User: How does this antibody Fv sit on its target, the citrate lyase acyl carrier protein from Cetobacterium?

Target: MEIKVKAVAGTLESSDIYIILEPNTNGIELEMESVVMGQYGEDVKRVILESLEELGVTSAKIFVNDKGAIEPVIKSRIQTVVTRAAQQKFTWK

Starting design: VH: QVQLVQSGAEVKKPGASVKVSCKAFGYNFADYLIHWVRQAPGQGLEWVGWILGNARLTNYAQKFQGRVTMTRDTSISTAYMELSRLRSDDTAVYYCAREDNDTLSFDIWGQGTMVTVSS VL: DIQMTQSPSSVSASVGDRVTIACRASESIYTSLNWYQQRPGKAPQLLIYAASNLQSGVPSRFSGSGSGTDFTLTINSLQPEDFATYYCQQSLQFPETFGGGTKLEIK

Predicted complex (target, then binder):
């Protein structure tokens, strides 16, 4: 799935995740800050990357601020931001 | 009622630092990027960087890396830009602007803060 | 970084004229282009977002068009208050770069 435009999803509120996604030609680049970085940072990163793969995103630059979002919230916000950035309805695999 | 209000004009010597404030009114400050843009006298607009309203995550233009620090105080809905080791070519009006999440445009701008760097 | 080039750098026109300002991106930005108006001594104000959408409160004599790399701002029936400098800006990716500006002067 081609990322065509920059898009934003989520909030900076507690238990949420804020995501900025922009086009990139160099694969996936992730910059992340999380209130749980030390304990769960790798888990948050894994869920983000897995969600992008499931949606067929192979190239994007992503900025993430996580305020303790659980996995279903992370997936929901990634789906929203990818839909906005691709400017199209996506199909589940 | 949505507005950004900046601190007043500053006159600085070369080598000093300046810290400009940008206070948000009428919206949830935490939900939006605040960008900083400067304009030297008679020149165009130059993007300096952004900060997330409630986060430490920042993004700076390469020419300002190591000299600019953007911070915030969420309790008073205020963003700050600090520029250090000032030079005469840092003389400019400095604007803060909100990026709207839907349109991805700078829909609200502060009034600008003139920073003059002179010996 | 994406370079934004505006032309002309200045234009002189009369009230009632139709004015067209061009903006070119160094690579495709799709429709991720905004237009701002800056009156002398004032902060910029948003006119158009996403290439062609008028911001609320902007007069209908302003229009934007284009996609990819080539974009235009058109002012139909120029008014005295339109005397300003106009900037395009790409919003595709950081750094969100601006064009050099077009100064519109009234004859």
């Amino acid at each position: 799935m081609e990322i065509k435009v920059k898009a934003v999803a989520g909030t900076l509120e507690s238990s949420d995740i804020y995501i900025i996604l922009e086009p990139n030609t160099n694969g996936i680049e992730l910059e992340m800050e999380s209130v749980v970085m030390g304990q769960y940072g790798e888990d948050v990163k894994r869920v983000i990357l897995e969600s992008l793969e499931e949606l067929g995103v192979t190239s994007a630059k992503i900025f993430v601020n996580d305020k303790g979002a659980i996995e279903p919230v992370i997936k929901s916000r990634i789906q929203t931001v990818v839909t906005r950035a691709a400017q199209q309805k996506f199909t589940w695999k | 009622q949505v507005q950004l209000v900046q601190s007043g004009a500053e006159v600085k010597k070369p080598g000093a630092s300046v810290k400009v404030s940008c206070k948000a009114f009428g919206y949830n400050f935490a939900d939006y990027l605040i960008h900083w843009v400067r304009q030297a006298p008679g020149q165009g607009l130059e993007w300096v960087g952004w900060i997330l309203g409630n986060a430490r995550l920042t993004n700076y233009a390469q020419k300002f890396q190591g000299r600019v620090t953007m911070t915030r105080d969420t309790s008073i809905s205020t963003a700050y830009m600090e520029l250090s080791r000032l030079r005469s070519d840092d003389t400019a009006v400095y604007y803060c602007a909100r990026e709207d999440n839907d349109t991805l445009s700078f829909d609200i701008w502060g009034q600008g803060t003139m920073v003059t760097v002179s010996s | 970084d994406i370079q934004m080039t505006q032309s002309p750098s200045s234009v002189s026109a009369s009230v009632g004229d139709r004015v067209t300002i061009a903006c070119r991106a160094s690579e495709s930005i799709y429709t991720s282009l905004n237009w701002y108006q800056q009156r002398p001594g004032k902060a910029p104000q948003l006119l158009i977002y996403a290439a062609s959408n008028l911001q609320s409160g902007v007069p209908s004599r302003f229009s934007g068009s284009g996609s990819g790399t080539d974009f235009t701002l058109t002012i139909n029936s120029l008014q005295p208050e339109d005397f300003a400098t106009y900037y395009c800006q790409q919003s595709l990716q950081f750094p969100e770069t601006f064009g050099g500006g077009t100064k519109l002067e009234i004859k």

Model: All structures and outcomes here are predicted by a model, with no experimental test behind them. Numbering is sequential along each chain.

Heavy-chain Trp50 and light-chain Phe94 cover a hydrophobic patch formed by target Ile20 and Phe63, while heavy-chain Leu52 rests against target Leu12, Tyr18 and Asn65. Heavy-chain Glu99 and light-chain Glu96 form salt bridges with target Lys6. Backbone hydrogen bonds link heavy-chain Arg56 and Leu57 to target Glu33. This design is the first baseline.

User: What happens with heavy-chain L52Y plus light-chain E96Q?

Model: The mutant is far less likely to bind, by the model. It cannot be placed reliably on the target, so its contacts are unknown. Tyrosine may crowd the space leucine fills in CDR-H2, and glutamine in CDR-L3 lacks the charge that pairs with target Lys6. Either mutation could be responsible.

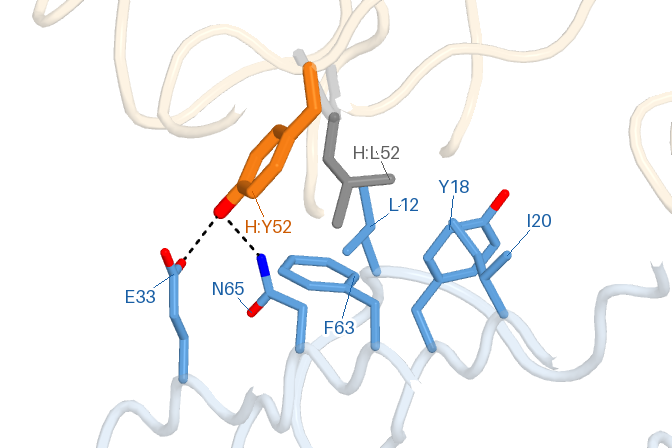
Heavy-chain L52Y near target Leu12, Tyr18 and Asn65, with the old side chain gray, the new one orange and target residues blue. These views use one predicted model apiece and draw its polar contacts as dashes; the description keeps to bonds found in a majority of the models.

User: And heavy-chain D31N, in CDR-H1?

Model: Predicted binding becomes more likely, making this the baseline. Heavy-chain Asp31 holds a negative charge close to target Glu13, whereas the similarly sized, neutral asparagine only grazes target Leu12, Glu13 and Tyr18. Relief of repulsion is a plausible reason in this setting.

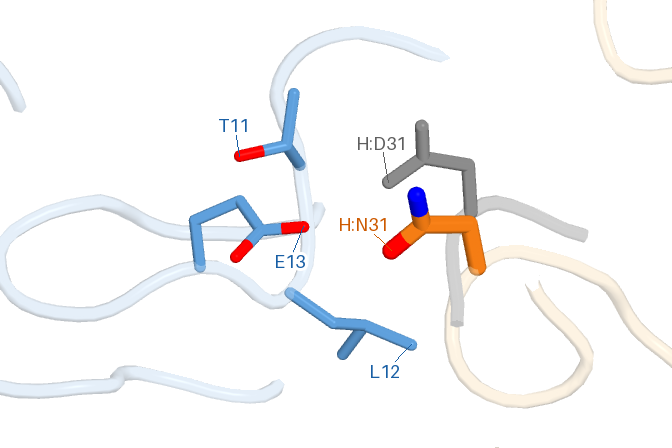
Heavy-chain D31N beside target Thr11, Leu12 and Glu13.

User: How about heavy-chain W50Y and N101F together?

Model: Binding is much less likely in the model, which finds no dependable placement. In the baseline, heavy-chain Trp50 spans target Ile20 and Phe63, and heavy-chain Asn101 touches target Val8 and hydrogen-bonds to Tyr18. Tyrosine offers a smaller ring surface and phenylalanine's side chain cannot make that bond, so both may contribute.

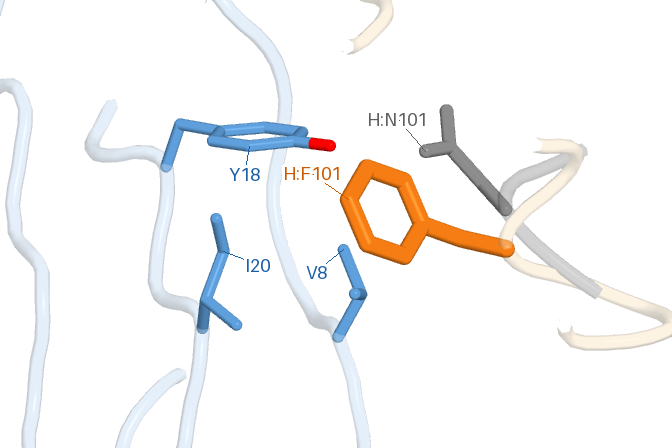
Heavy-chain N101F, laid onto the baseline's pose, near target Val8, Tyr18 and Ile20.

User: What does light-chain L92K do in CDR-L3?

Model: The model rates this mutant far more likely to bind, and it becomes the baseline. Lysine, with its long hydrocarbon stem, keeps leucine's contacts with target Val5 and Pro23, and its backbone now hydrogen-bonds to that of target Lys6. Elsewhere, heavy-chain Asn31 gains a hydrogen bond to target Glu13, and heavy-chain Asn54 and Ala55 settle against target Leu12 and Asn65, suggesting a better fit overall.

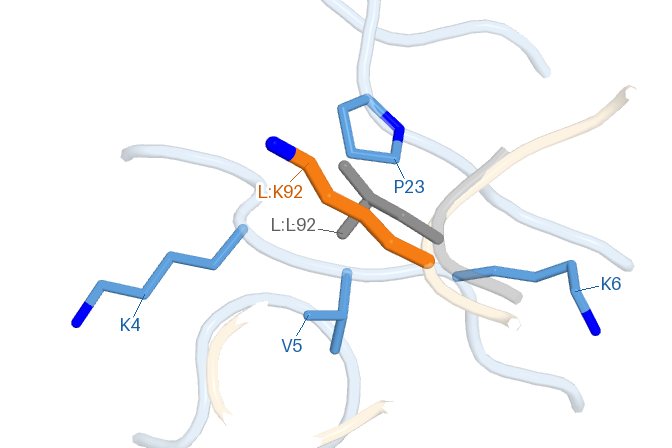
Light-chain L92K beside target Val5, Lys6 and Pro23.

User: What if that charge is reversed with light-chain K92D?

Model: The predicted chance of binding drops sharply. The shorter aspartate keeps target Val5 and the backbone bond but no longer reaches Pro23. CDR-H2 gains some contacts and loses others, including the hydrogen bond from heavy-chain Arg56 to target Glu33. Length, charge or both may matter.

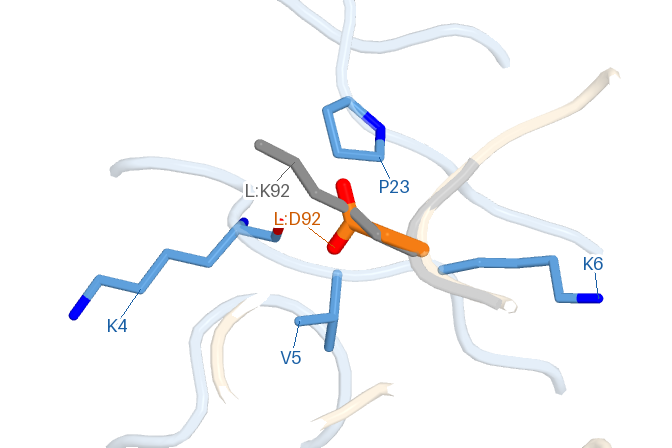
Light-chain K92D near target Val5, Lys6 and Pro23.

User: What comes of heavy-chain L52N with L104F?

Model: This pair is far less likely to bind, by the model. Asparagine trades leucine's packing against target Leu12 and Tyr18 for a hydrogen bond to Asn65. In CDR-H3, phenylalanine extends leucine's contact with target Val8 to Lys6 and Ala7. Heavy-chain Asn31 also loses its bond to target Glu13. Lost hydrophobic cover may outweigh the gains, though neither mutation is isolated.

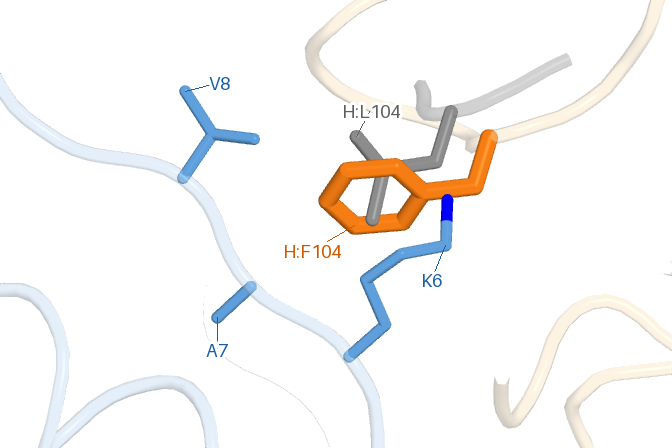
Heavy-chain L104F alongside target Lys6, Ala7 and Val8.

User: And light-chain F94K?

Model: Modelled binding becomes much less likely. The CDR-L3 phenylalanine lies against target Lys6, Ile20, Glu22 and Phe63, with a backbone hydrogen bond to Glu22. Lysine merely brushes that glutamate, and neighbouring light-chain Gln93 loses contact with it. A flexible, charged side chain seems a poor substitute for a ring on this patch.

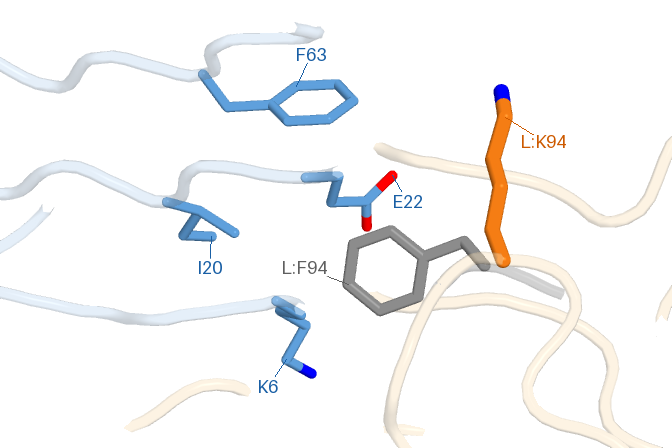
Light-chain F94K among target Lys6, Ile20, Glu22 and Phe63.

User: How does heavy-chain N101D fare with light-chain K92E?

Model: By the model, it is far less likely to bind. Aspartate gives up asparagine's hydrogen bond and packing with target Tyr18, touching Val8 instead. Glutamate preserves lysine's local contacts, but heavy-chain Asn54 and Ala55 lose their packing. The added negative charge may be unwelcome near the target's glutamates, although the two effects cannot be separated.

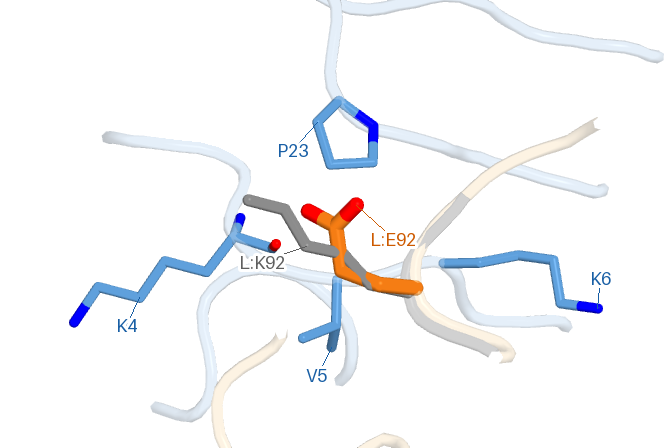
Light-chain K92E next to target Val5, Lys6 and Pro23.

User: What about heavy-chain A55G plus light-chain Y30R?

Model: The mutant is more likely to bind, by the model, and both mutations enter the baseline. In CDR-H2, alanine's packing against target Asn65 gives way to glancing contacts, while adjacent heavy-chain Asn54 gains a hydrogen bond to target Lys67. Glycine's flexibility may allow this. In CDR-L1, arginine keeps tyrosine's contacts with target Lys4 and Val5 but brings a positive charge near that lysine. Neither mutation can be credited alone.

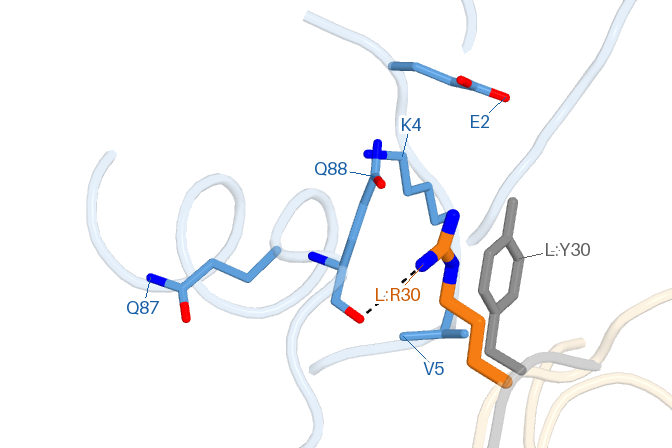
Light-chain Y30R near target Glu2, Lys4 and Val5.

User: What follows from heavy-chain N101P and light-chain F94W?

Model: The computed likelihood of binding falls steeply. Tryptophan retains phenylalanine's contacts, whereas proline touches target Val8 and drops asparagine's hold on Tyr18. Hydrogen bonds to target Lys67 and Glu33 are lost too. Proline may distort CDR-H3, or the larger ring may shift the fit.

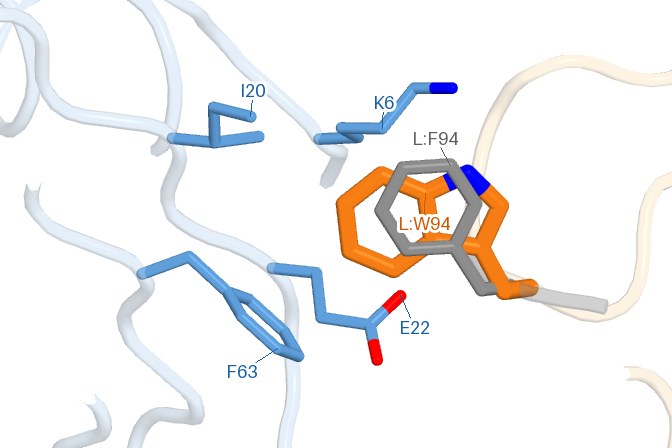
Light-chain F94W among target Lys6, Ile20, Glu22 and Phe63.

User: And heavy-chain L57K, in CDR-H2?

Model: That makes binding less likely in the model. Lysine forms a salt bridge with target Glu31 and touches Phe63, but leucine's packing and backbone bond with target Glu33 disappear. Heavy-chain Trp50 also comes away from target Ile20 and Phe63, which may cost more than the new charge pair returns.

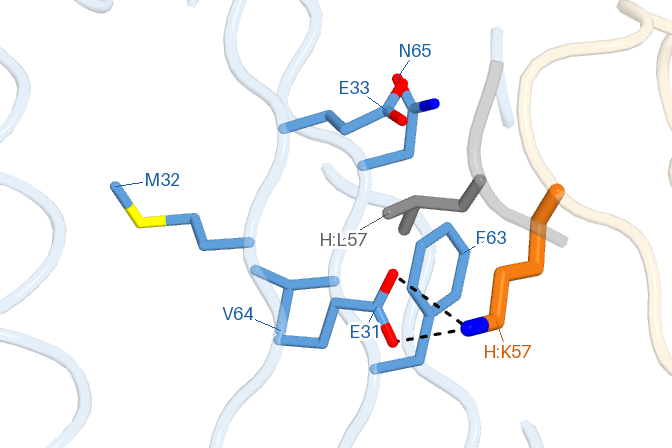
Heavy-chain L57K beside target Glu31, Glu33 and Phe63.

User: How about heavy-chain L57M with light-chain N53K?

Model: The model finds it about as likely to bind, so the baseline stays. Methionine keeps leucine's hold on target Glu33 and adds contacts with Glu31, Met32 and Phe63, without evident benefit. Light-chain position 53, in CDR-L2, has no consistent contact with the target as either residue.

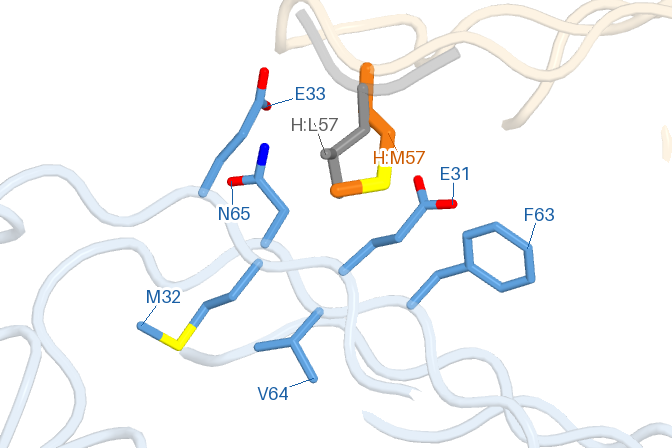
Heavy-chain L57M beside target Glu31, Met32, Glu33 and Phe63.

User: What if heavy-chain N31D restores the starting aspartate?

Model: The predicted likelihood of binding is essentially unchanged, and the baseline keeps asparagine. The hydrogen bond to target Glu13 gives way to neighbouring negative charges, and heavy-chain Asn54 loses a bond to target Lys67. These contacts do not explain the tolerance; asparagine's earlier advantage apparently depends on the surrounding design.

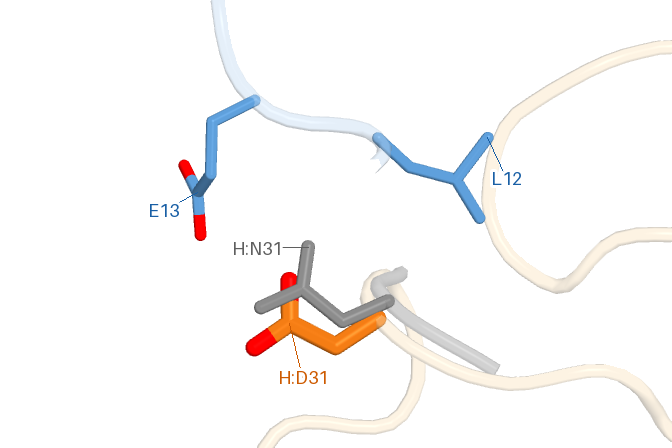
Heavy-chain N31D near target Leu12 and Glu13.

User: What do heavy-chain E99W and light-chain Y49D do?

Model: Binding is neither clearly more nor less likely, by the model, and neither mutation is kept. In CDR-H3, tryptophan replaces the salt bridge to target Lys6 with packing against Lys6, Val8 and Ile20, while heavy-chain Leu33 and Trp50 lose touch with that isoleucine. The gains and losses may cancel. Light-chain position 49, in the framework, makes no lasting target contact either way.

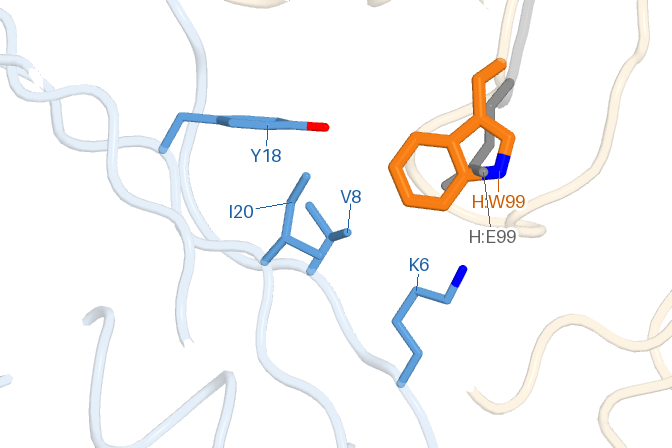
Heavy-chain E99W near target Lys6, Val8, Tyr18 and Ile20.

User: And light-chain K92Y with Q93L?

Model: This mutant is much less likely to bind, according to the model. Tyrosine keeps target Pro23 but loses Val5 and the backbone bond to Lys6. Leucine keeps glutamine's contact with target Glu22 and adds Pro23. CDR-H1 contacts rearrange, and heavy-chain Asn54 loses hydrogen bonds to target Leu12 and Lys67, suggesting that the pair disturbs the wider interface.

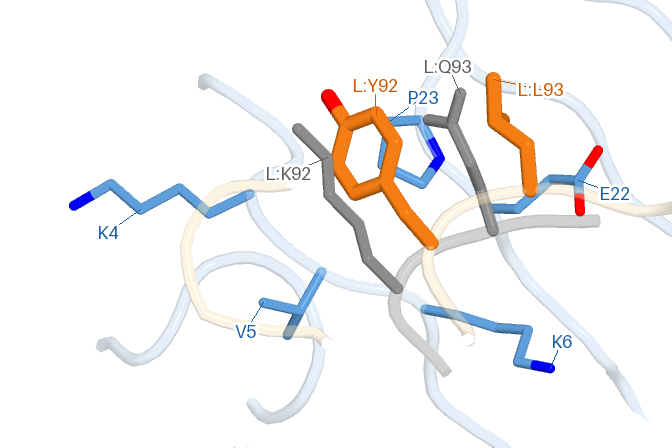
Light-chain K92Y and Q93L near target Val5, Lys6, Glu22 and Pro23.

User: Which design comes out best, and what does this target want from a binder?

Model: The best carries heavy-chain D31N and A55G with light-chain Y30R and L92K. By the model, it is far more likely to bind than the start, and its interface is confidently predicted.

Final design: VH: QVQLVQSGAEVKKPGASVKVSCKAFGYNFANYLIHWVRQAPGQGLEWVGWILGNGRLTNYAQKFQGRVTMTRDTSISTAYMELSRLRSDDTAVYYCAREDNDTLSFDIWGQGTMVTVSS VL: DIQMTQSPSSVSASVGDRVTIACRASESIRTSLNWYQQRPGKAPQLLIYAASNLQSGVPSRFSGSGSGTDFTLTINSLQPEDFATYYCQQSKQFPETFGGGTKLEIK

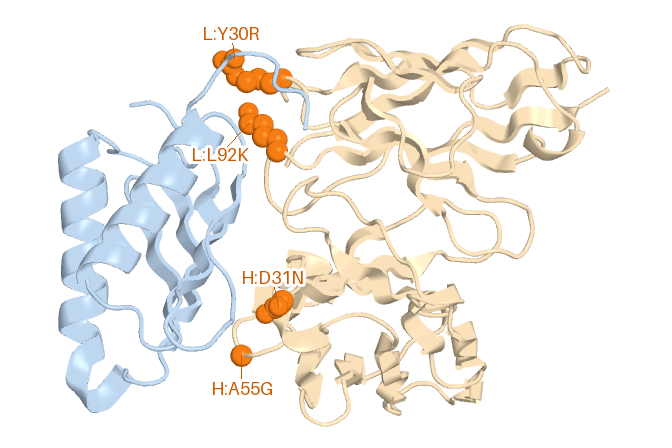
The whole final complex, with the target pale blue, the binder pale orange and side chains that differ from the start as orange spheres.

The predictions favor aromatic cover over target Ile20 and Phe63, from light-chain Phe94 and heavy-chain Trp50. They also favor lysine at light-chain 92, reaching target Val5 and Pro23 while its backbone bonds to Lys6, and a hydrophobic residue at heavy-chain 57 that preserves the backbone bond to target Glu33.

Paired mutations give more tentative support to heavy-chain Leu52 against target Leu12 and Tyr18, heavy-chain Asn101 bonding to that tyrosine, light-chain Glu96 pairing with target Lys6, and heavy-chain Gly55 together with light-chain Arg30. Heavy-chain positions 31 and 99 appear more tolerant in the final design.

The predictions argue against acidic residues at light-chain 92 and against lysine at light-chain 94 or heavy-chain 57. Extra contacts alone do not make modelled binding more likely, especially when existing packing or hydrogen bonds are given up for them.